The target was the low molecular weight protein-tyrosine-phosphatase of Streptomyces coelicolor.

Target sequence: MTYRVCFVCTGNICRSPMAEAVFRARVEDAGLGHLVEADSAGTGGWHEGEGADPRTEAVLADHGYGLDHAARQFQQSWFSRLDLVVALDAGHLRALRRLAPTERDAAKVRLLRSYDPAVAGGDLDVPDPYYGGRDGFEECLEMVEAASTGLLAAVREQVEGRAA

Starting minibinder sequence: MKEENLTPEQRKLYNEVNKLGDKIFEEAKKGDGEYSVGELKNIYDEEMFKLVKKYLKDSPELPHKFAHLAGKKHFEKFEELKKKLN

All structures and binding effects described here were predicted by computation, and none was measured experimentally.

## Candidate 1

With Y35K, G38V and F49W on the binder, predicted affinity increased relative to the starting sequence. On binder helix 2, Phe49 had rested against target His47 and Tyr130; the larger tryptophan kept both and reached Trp46. Val38 packed against target Asp89, whereas glycine had only grazed Gly91, and binder Asn42 switched its hydrogen bond from target Thr10 to Asp89. In the preceding loop, Lys35 gave up the tyrosine's contact with target Arg98. Fuller packing plausibly helped, though no substitution was tested alone. This candidate became the parent sequence.

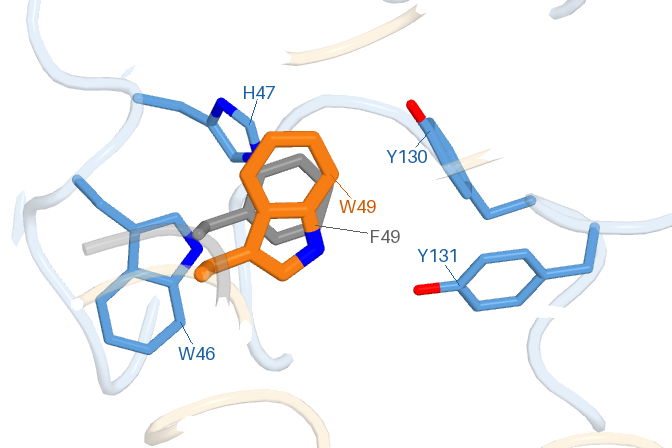
F49W beside target Trp46, His47, Tyr130 and Tyr131, with the old side chain gray, the new one orange and target residues blue. Here and below, any dashes link polar atoms that lie close in one sampled model; only those that persist from model to model count as bonds in the text.

## Candidate 2

When edited by E39S, K53W and H68D, the binder was predicted to bind far less strongly. Helix 2 lost the charges that paired Glu39 with target Arg94 and Arg98, and Lys53 with target Glu50. On helix 3, a carboxylate replaced the ring lying against target Tyr130. No reliable complex emerged, so blaming the salt bridges remained an inference.

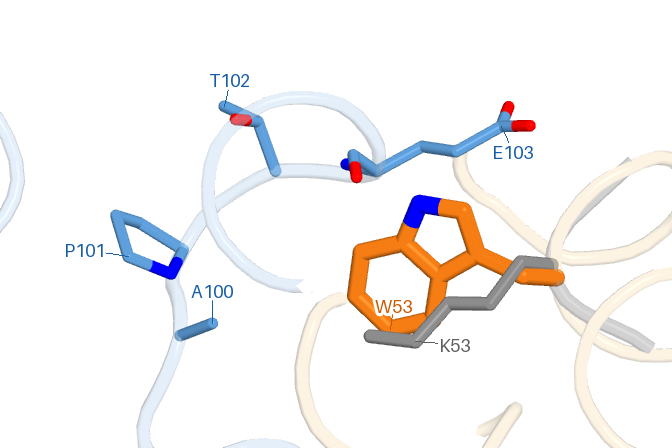
K53W near target Ala100 to Glu103, with the parent overlaid on the candidate's pose.

## Candidate 3

The V38R, A67V variant lost much of its predicted affinity. Binder Val38 had fitted against target Asp89, while Ala67 on helix 3 had skimmed target Tyr130 and Tyr131. Arginine may have been too long despite its complementary charge, but the binder's placement was too uncertain to tell.

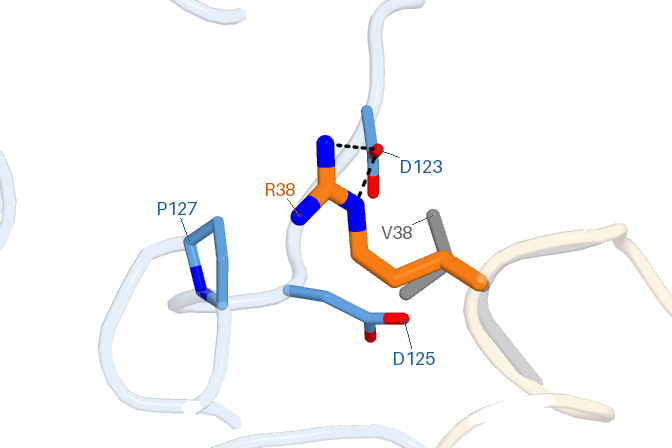
V38R near target Asp123, Asp125 and Pro127, with the parent superimposed.

## Candidate 4

With K41D and E46T, both on helix 2, modelled affinity fell far below that of the parent sequence. Binder Lys41 had sat near target Arg15, so reversing its charge could have eased repulsion. Any such benefit was perhaps outweighed by shortening Glu46, which had leaned on target Trp46. The new contacts could not be established.

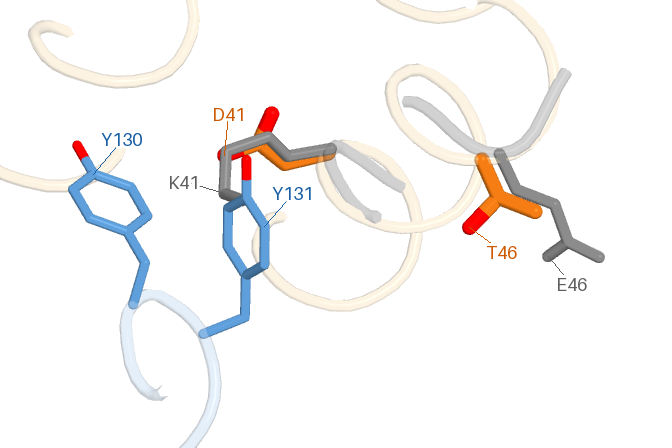
K41D and E46T near target Tyr130 and Tyr131, with the parent overlaid.

## Candidate 5

Carrying N42D and W49N, the binder was expected to bind much more weakly. Aspartate put a negative charge where Asn42 had hydrogen-bonded to target Asp89, and the small, polar Asn49 replaced an indole spanning target Trp46, His47 and Tyr130. Either change could explain why no convincing bound arrangement was found.

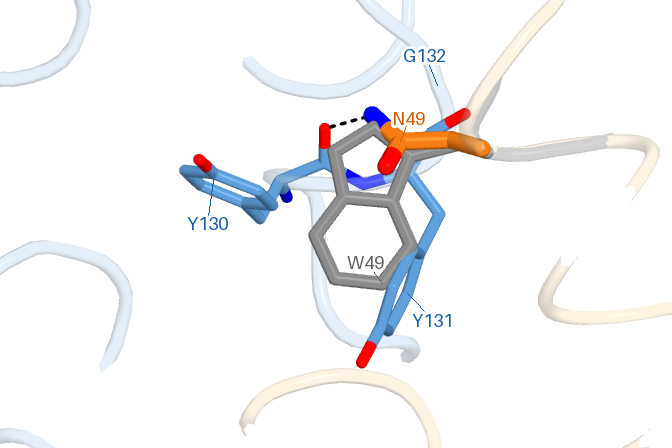
W49N near target Tyr130, Tyr131 and Gly132, with the parent superimposed.

## Candidate 6

The E34Y, E39Q variant suffered a large loss of predicted affinity. In the binder loop, Tyr34 gained packing against target Ala90 and a hydrogen bond to Asp125. Gln39, however, only brushed target Arg94 and Arg98, with which glutamate had formed salt bridges, and binder Val38 and Asn42 lost hold of target Asp89. Since glutamine is about the size of glutamate, the missing charge was a likely cause, although Tyr34 may have contributed.

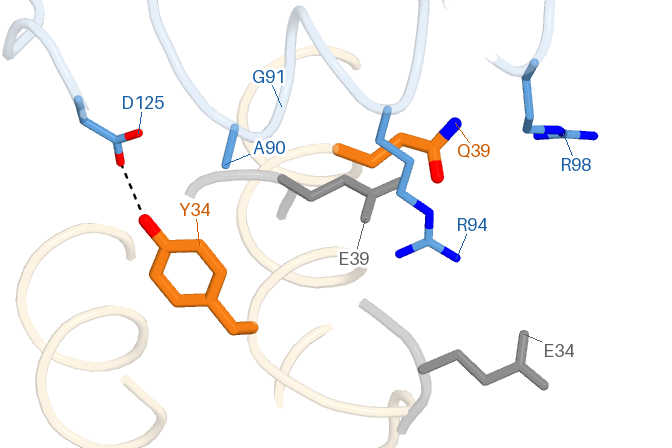
E39Q and E34Y among target Ala90, Gly91, Arg94, Arg98 and Asp125.

## Candidate 7

With N42E and A67K, computed affinity decreased sharply. An acid again replaced the binder amide facing target Asp89, while a long cation replaced the alanine beside target Tyr130 and Tyr131. Repulsion and crowding were both plausible, but there was no dependable structure to separate them.

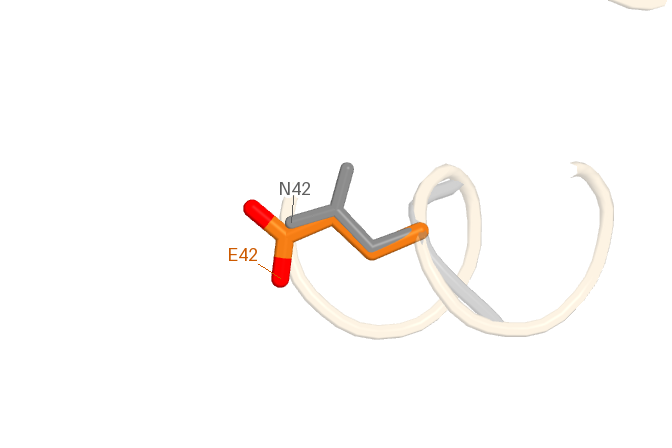
N42E with the parent overlaid and no target residue close enough to draw.

## Candidate 8

Edited by E39Q, K50H and K53Y, the binder was predicted to bind far less tightly. Both helix 2 lysines had lain against target Trp46, and Lys53 had also paired with target Glu50. As in candidate 2, the charges at binder positions 39 and 53 were removed together and the binding mode became uncertain, suggesting that their salt bridges helped locate the helix.

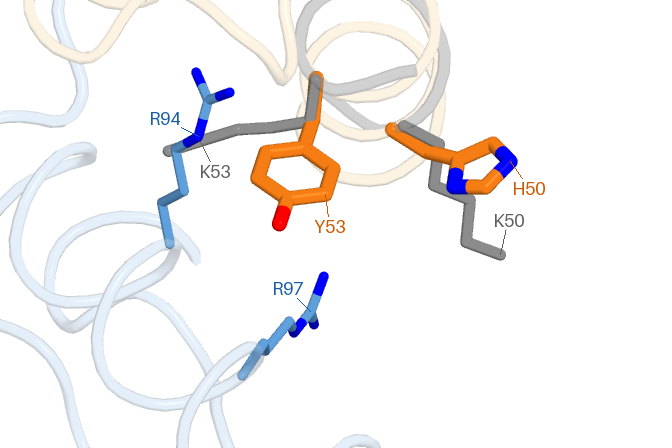
K53Y and K50H near target Arg94 and Arg97, with the parent superimposed.

## Candidate 9

The E61K, F75H variant gained slightly in predicted affinity. On helix 3, position 61 had no lasting target contact before or after, and His75 packed against target Asp128 and Tyr131 as phenylalanine had. Binder Asp45 lost its hydrogen bond to target Tyr131. These contacts did not explain the small gain. Both substitutions entered the parent sequence.

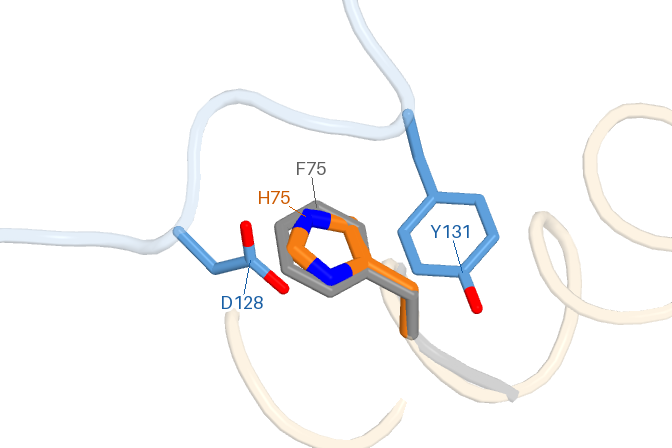
F75H beside target Asp128 and Tyr131.

## Candidate 10

With E16L and the reversion H75F, predicted affinity roughly matched that of the parent sequence, which was retained. Position 16 on helix 1 stayed out of the interface, and Phe75 kept the contacts with target Asp128 and Tyr131, so either ring seemed acceptable. Binder Asp45 regained its hydrogen bond, and Glu46 moved from target Trp46 to Thr10 and Thr43, without evident net benefit.

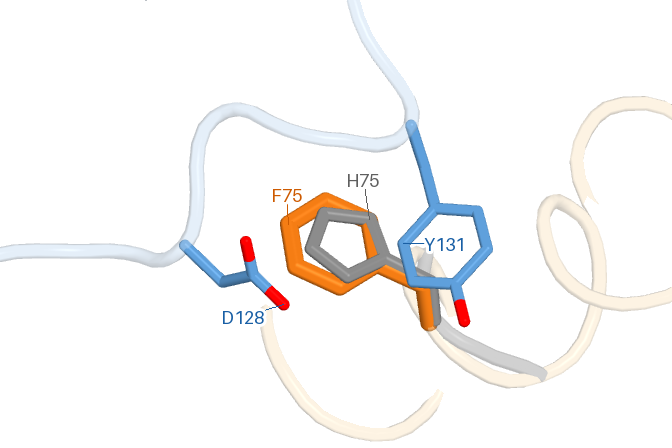
H75F beside target Asp128 and Tyr131.

## Candidate 11

Given E39Q and D45L, the binder was expected to bind much less strongly. Leucine removed a helix 2 charge lying close to target Asp128, which might have been favorable, but glutamine again neutralized the partner of target Arg94. The complex could not be modelled with confidence, leaving each substitution's share unknown.

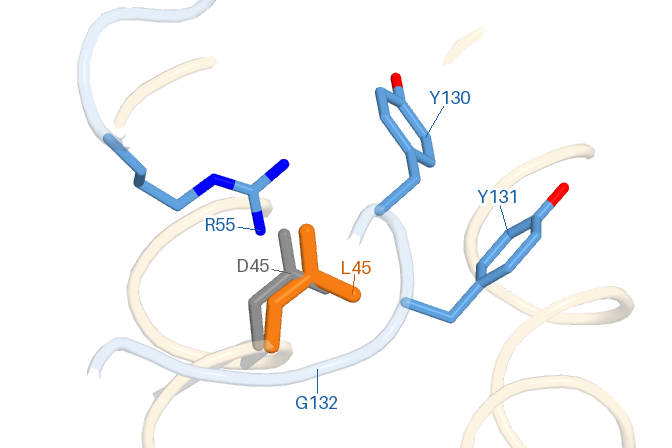
D45L near target Arg55, Tyr130, Tyr131 and Gly132, with the parent overlaid.

## Candidate 12

The E27M, P63S variant gained predicted affinity and became the parent sequence. Neither position, on helices 1 and 3 respectively, touched the target consistently before or after. Binder Lys35 now approached the like-charged target Arg98, which offered no explanation. Replacing proline, which lacks a backbone amide hydrogen, may have steadied helix 3, but that effect was not isolated.

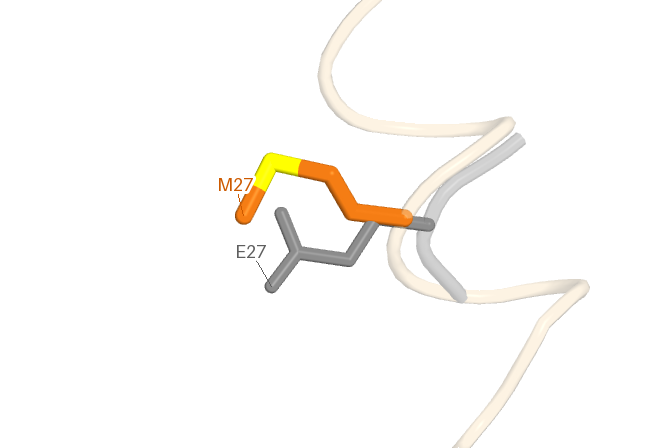
E27M, with no target residue near enough to draw.

## Candidate 13

With K35Y, N42I and A67V, modelled affinity decreased relative to the parent sequence. Every new side chain found target surface: Tyr35 at Arg98, Ile42 at Gly91 and His92, and Val67 at Tyr130 and Tyr131. Yet the hydrogen bond from position 42 to target Asp89 disappeared, as did the salt bridges from binder Glu39 to target Arg94 and binder Lys82 to target Asp123. Added packing, even with a new bridge from binder Lys41 to target Asp128, apparently did not repay those losses.

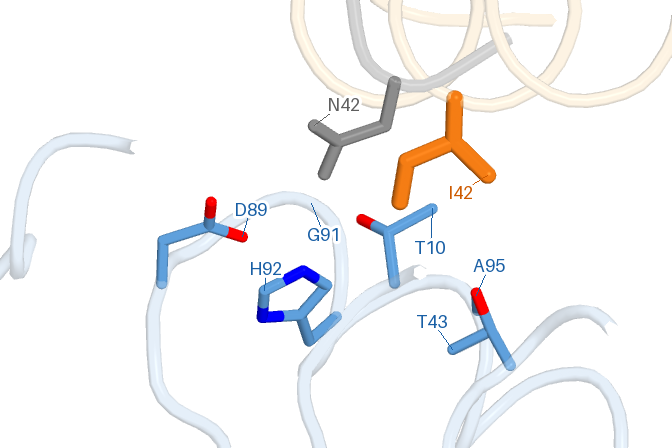
N42I among target Thr10, Thr43, Asp89, Gly91, His92 and Ala95.

## Candidate 14

After S36A and E39D, the binder was predicted to bind less strongly. Loop position 36 made no persistent contact in either form. Asp39 kept the salt bridge to target Arg94 but lost the packing against it and the bridge to Arg98. This suggested that reach mattered as well as charge, although an effect of Ala36 on the loop could not be excluded.

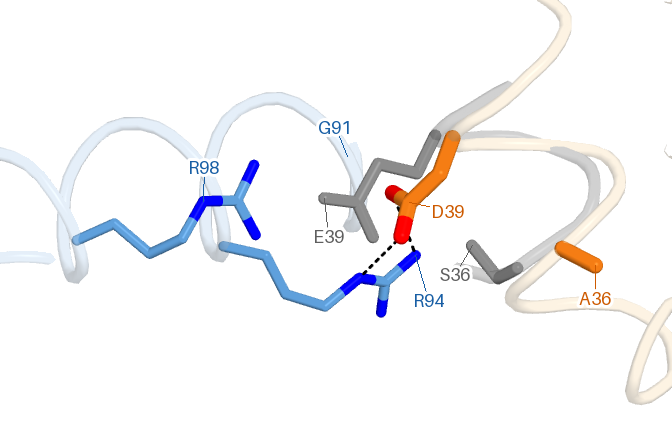
E39D and S36A near target Gly91, Arg94 and Arg98.

## Candidate 15

The V38E, N42D variant lost a great deal of computed affinity. Both binder positions had contacted target Asp89, and both now carried carboxylates. Repulsion among the three acids was a reasonable interpretation, though no trustworthy geometry was available to confirm it.

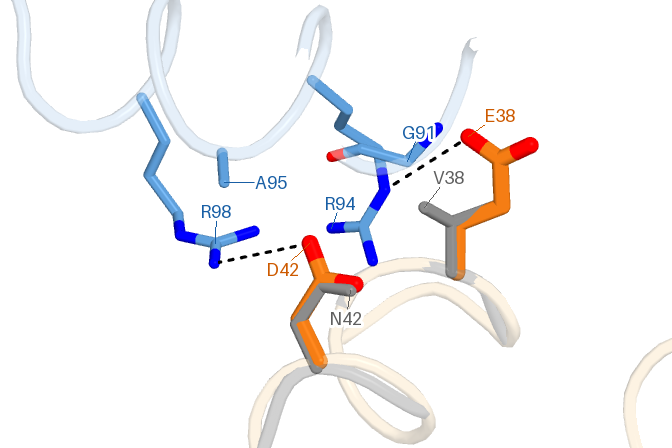
N42D and V38E near target Gly91, Arg94, Ala95 and Arg98, with the parent superimposed.

## Candidate 16

With D45V and H75F, predicted affinity declined. Valine removed the binder's like charge near target Asp128 but made only glancing contact with Thr10, while Phe75 preserved the packing against target Asp128 and Tyr131. Because H75F had appeared tolerable in candidate 10, suspicion fell on valine, whose branched side chain may have suited helix 2 or these polar surroundings poorly.

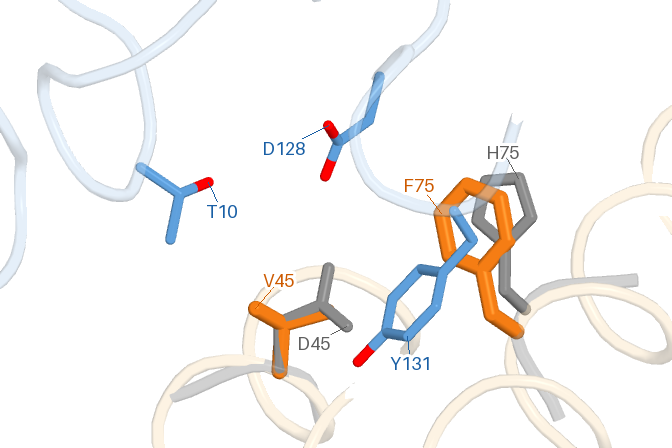
H75F and D45V near target Thr10, Asp128 and Tyr131.

## The resulting design

Candidate 12 was the best overall, with predicted binding far better than at the start. It carried E27M, Y35K, G38V, F49W, E61K, P63S and F75H.

Final sequence: MKEENLTPEQRKLYNEVNKLGDKIFEMAKKGDGEKSVVELKNIYDEEMWKLVKKYLKDSPKLSHKFAHLAGKKHHEKFEELKKKLN

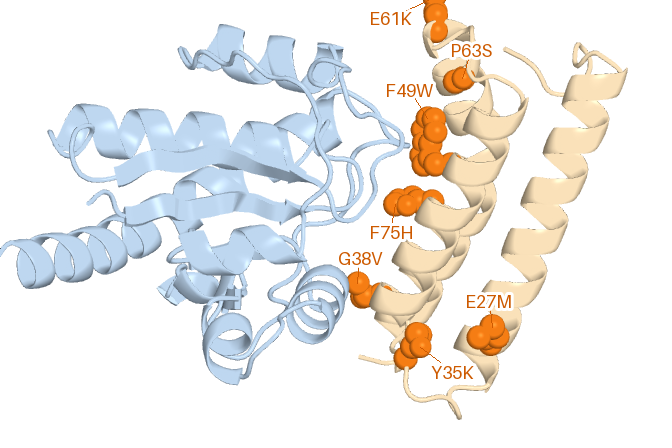
The final complex, with the target pale blue, the binder pale orange and side chains that differ from the start as orange spheres.

The predictions favored a binder that combined aromatic packing with well-placed polar groups, although substitutions always came in sets and individual preferences were inferred. On helix 2, that meant a compact, uncharged Val38 and a hydrogen-bonding Asn42 against target Asp89, a glutamate at 39 to reach target Arg94 and Arg98, a broad ring at 49 across target Trp46, His47 and Tyr130, and a lysine at 53 for target Glu50. On helix 3, either histidine or phenylalanine served at 75. The unvaried binder residues His64, Lys72 and Lys82 supplied, respectively, hydrogen bonds to target Glu50 and Tyr130, packing against Tyr131, and salt bridges to Asp123 and Asp125.

The predictions disfavored candidates that neutralized or shortened binder Glu39, put charges at 38 or 42, shrank Trp49, replaced Lys53 with an aromatic residue, or exchanged the polar side chains at 42 and 45 for hydrophobic ones.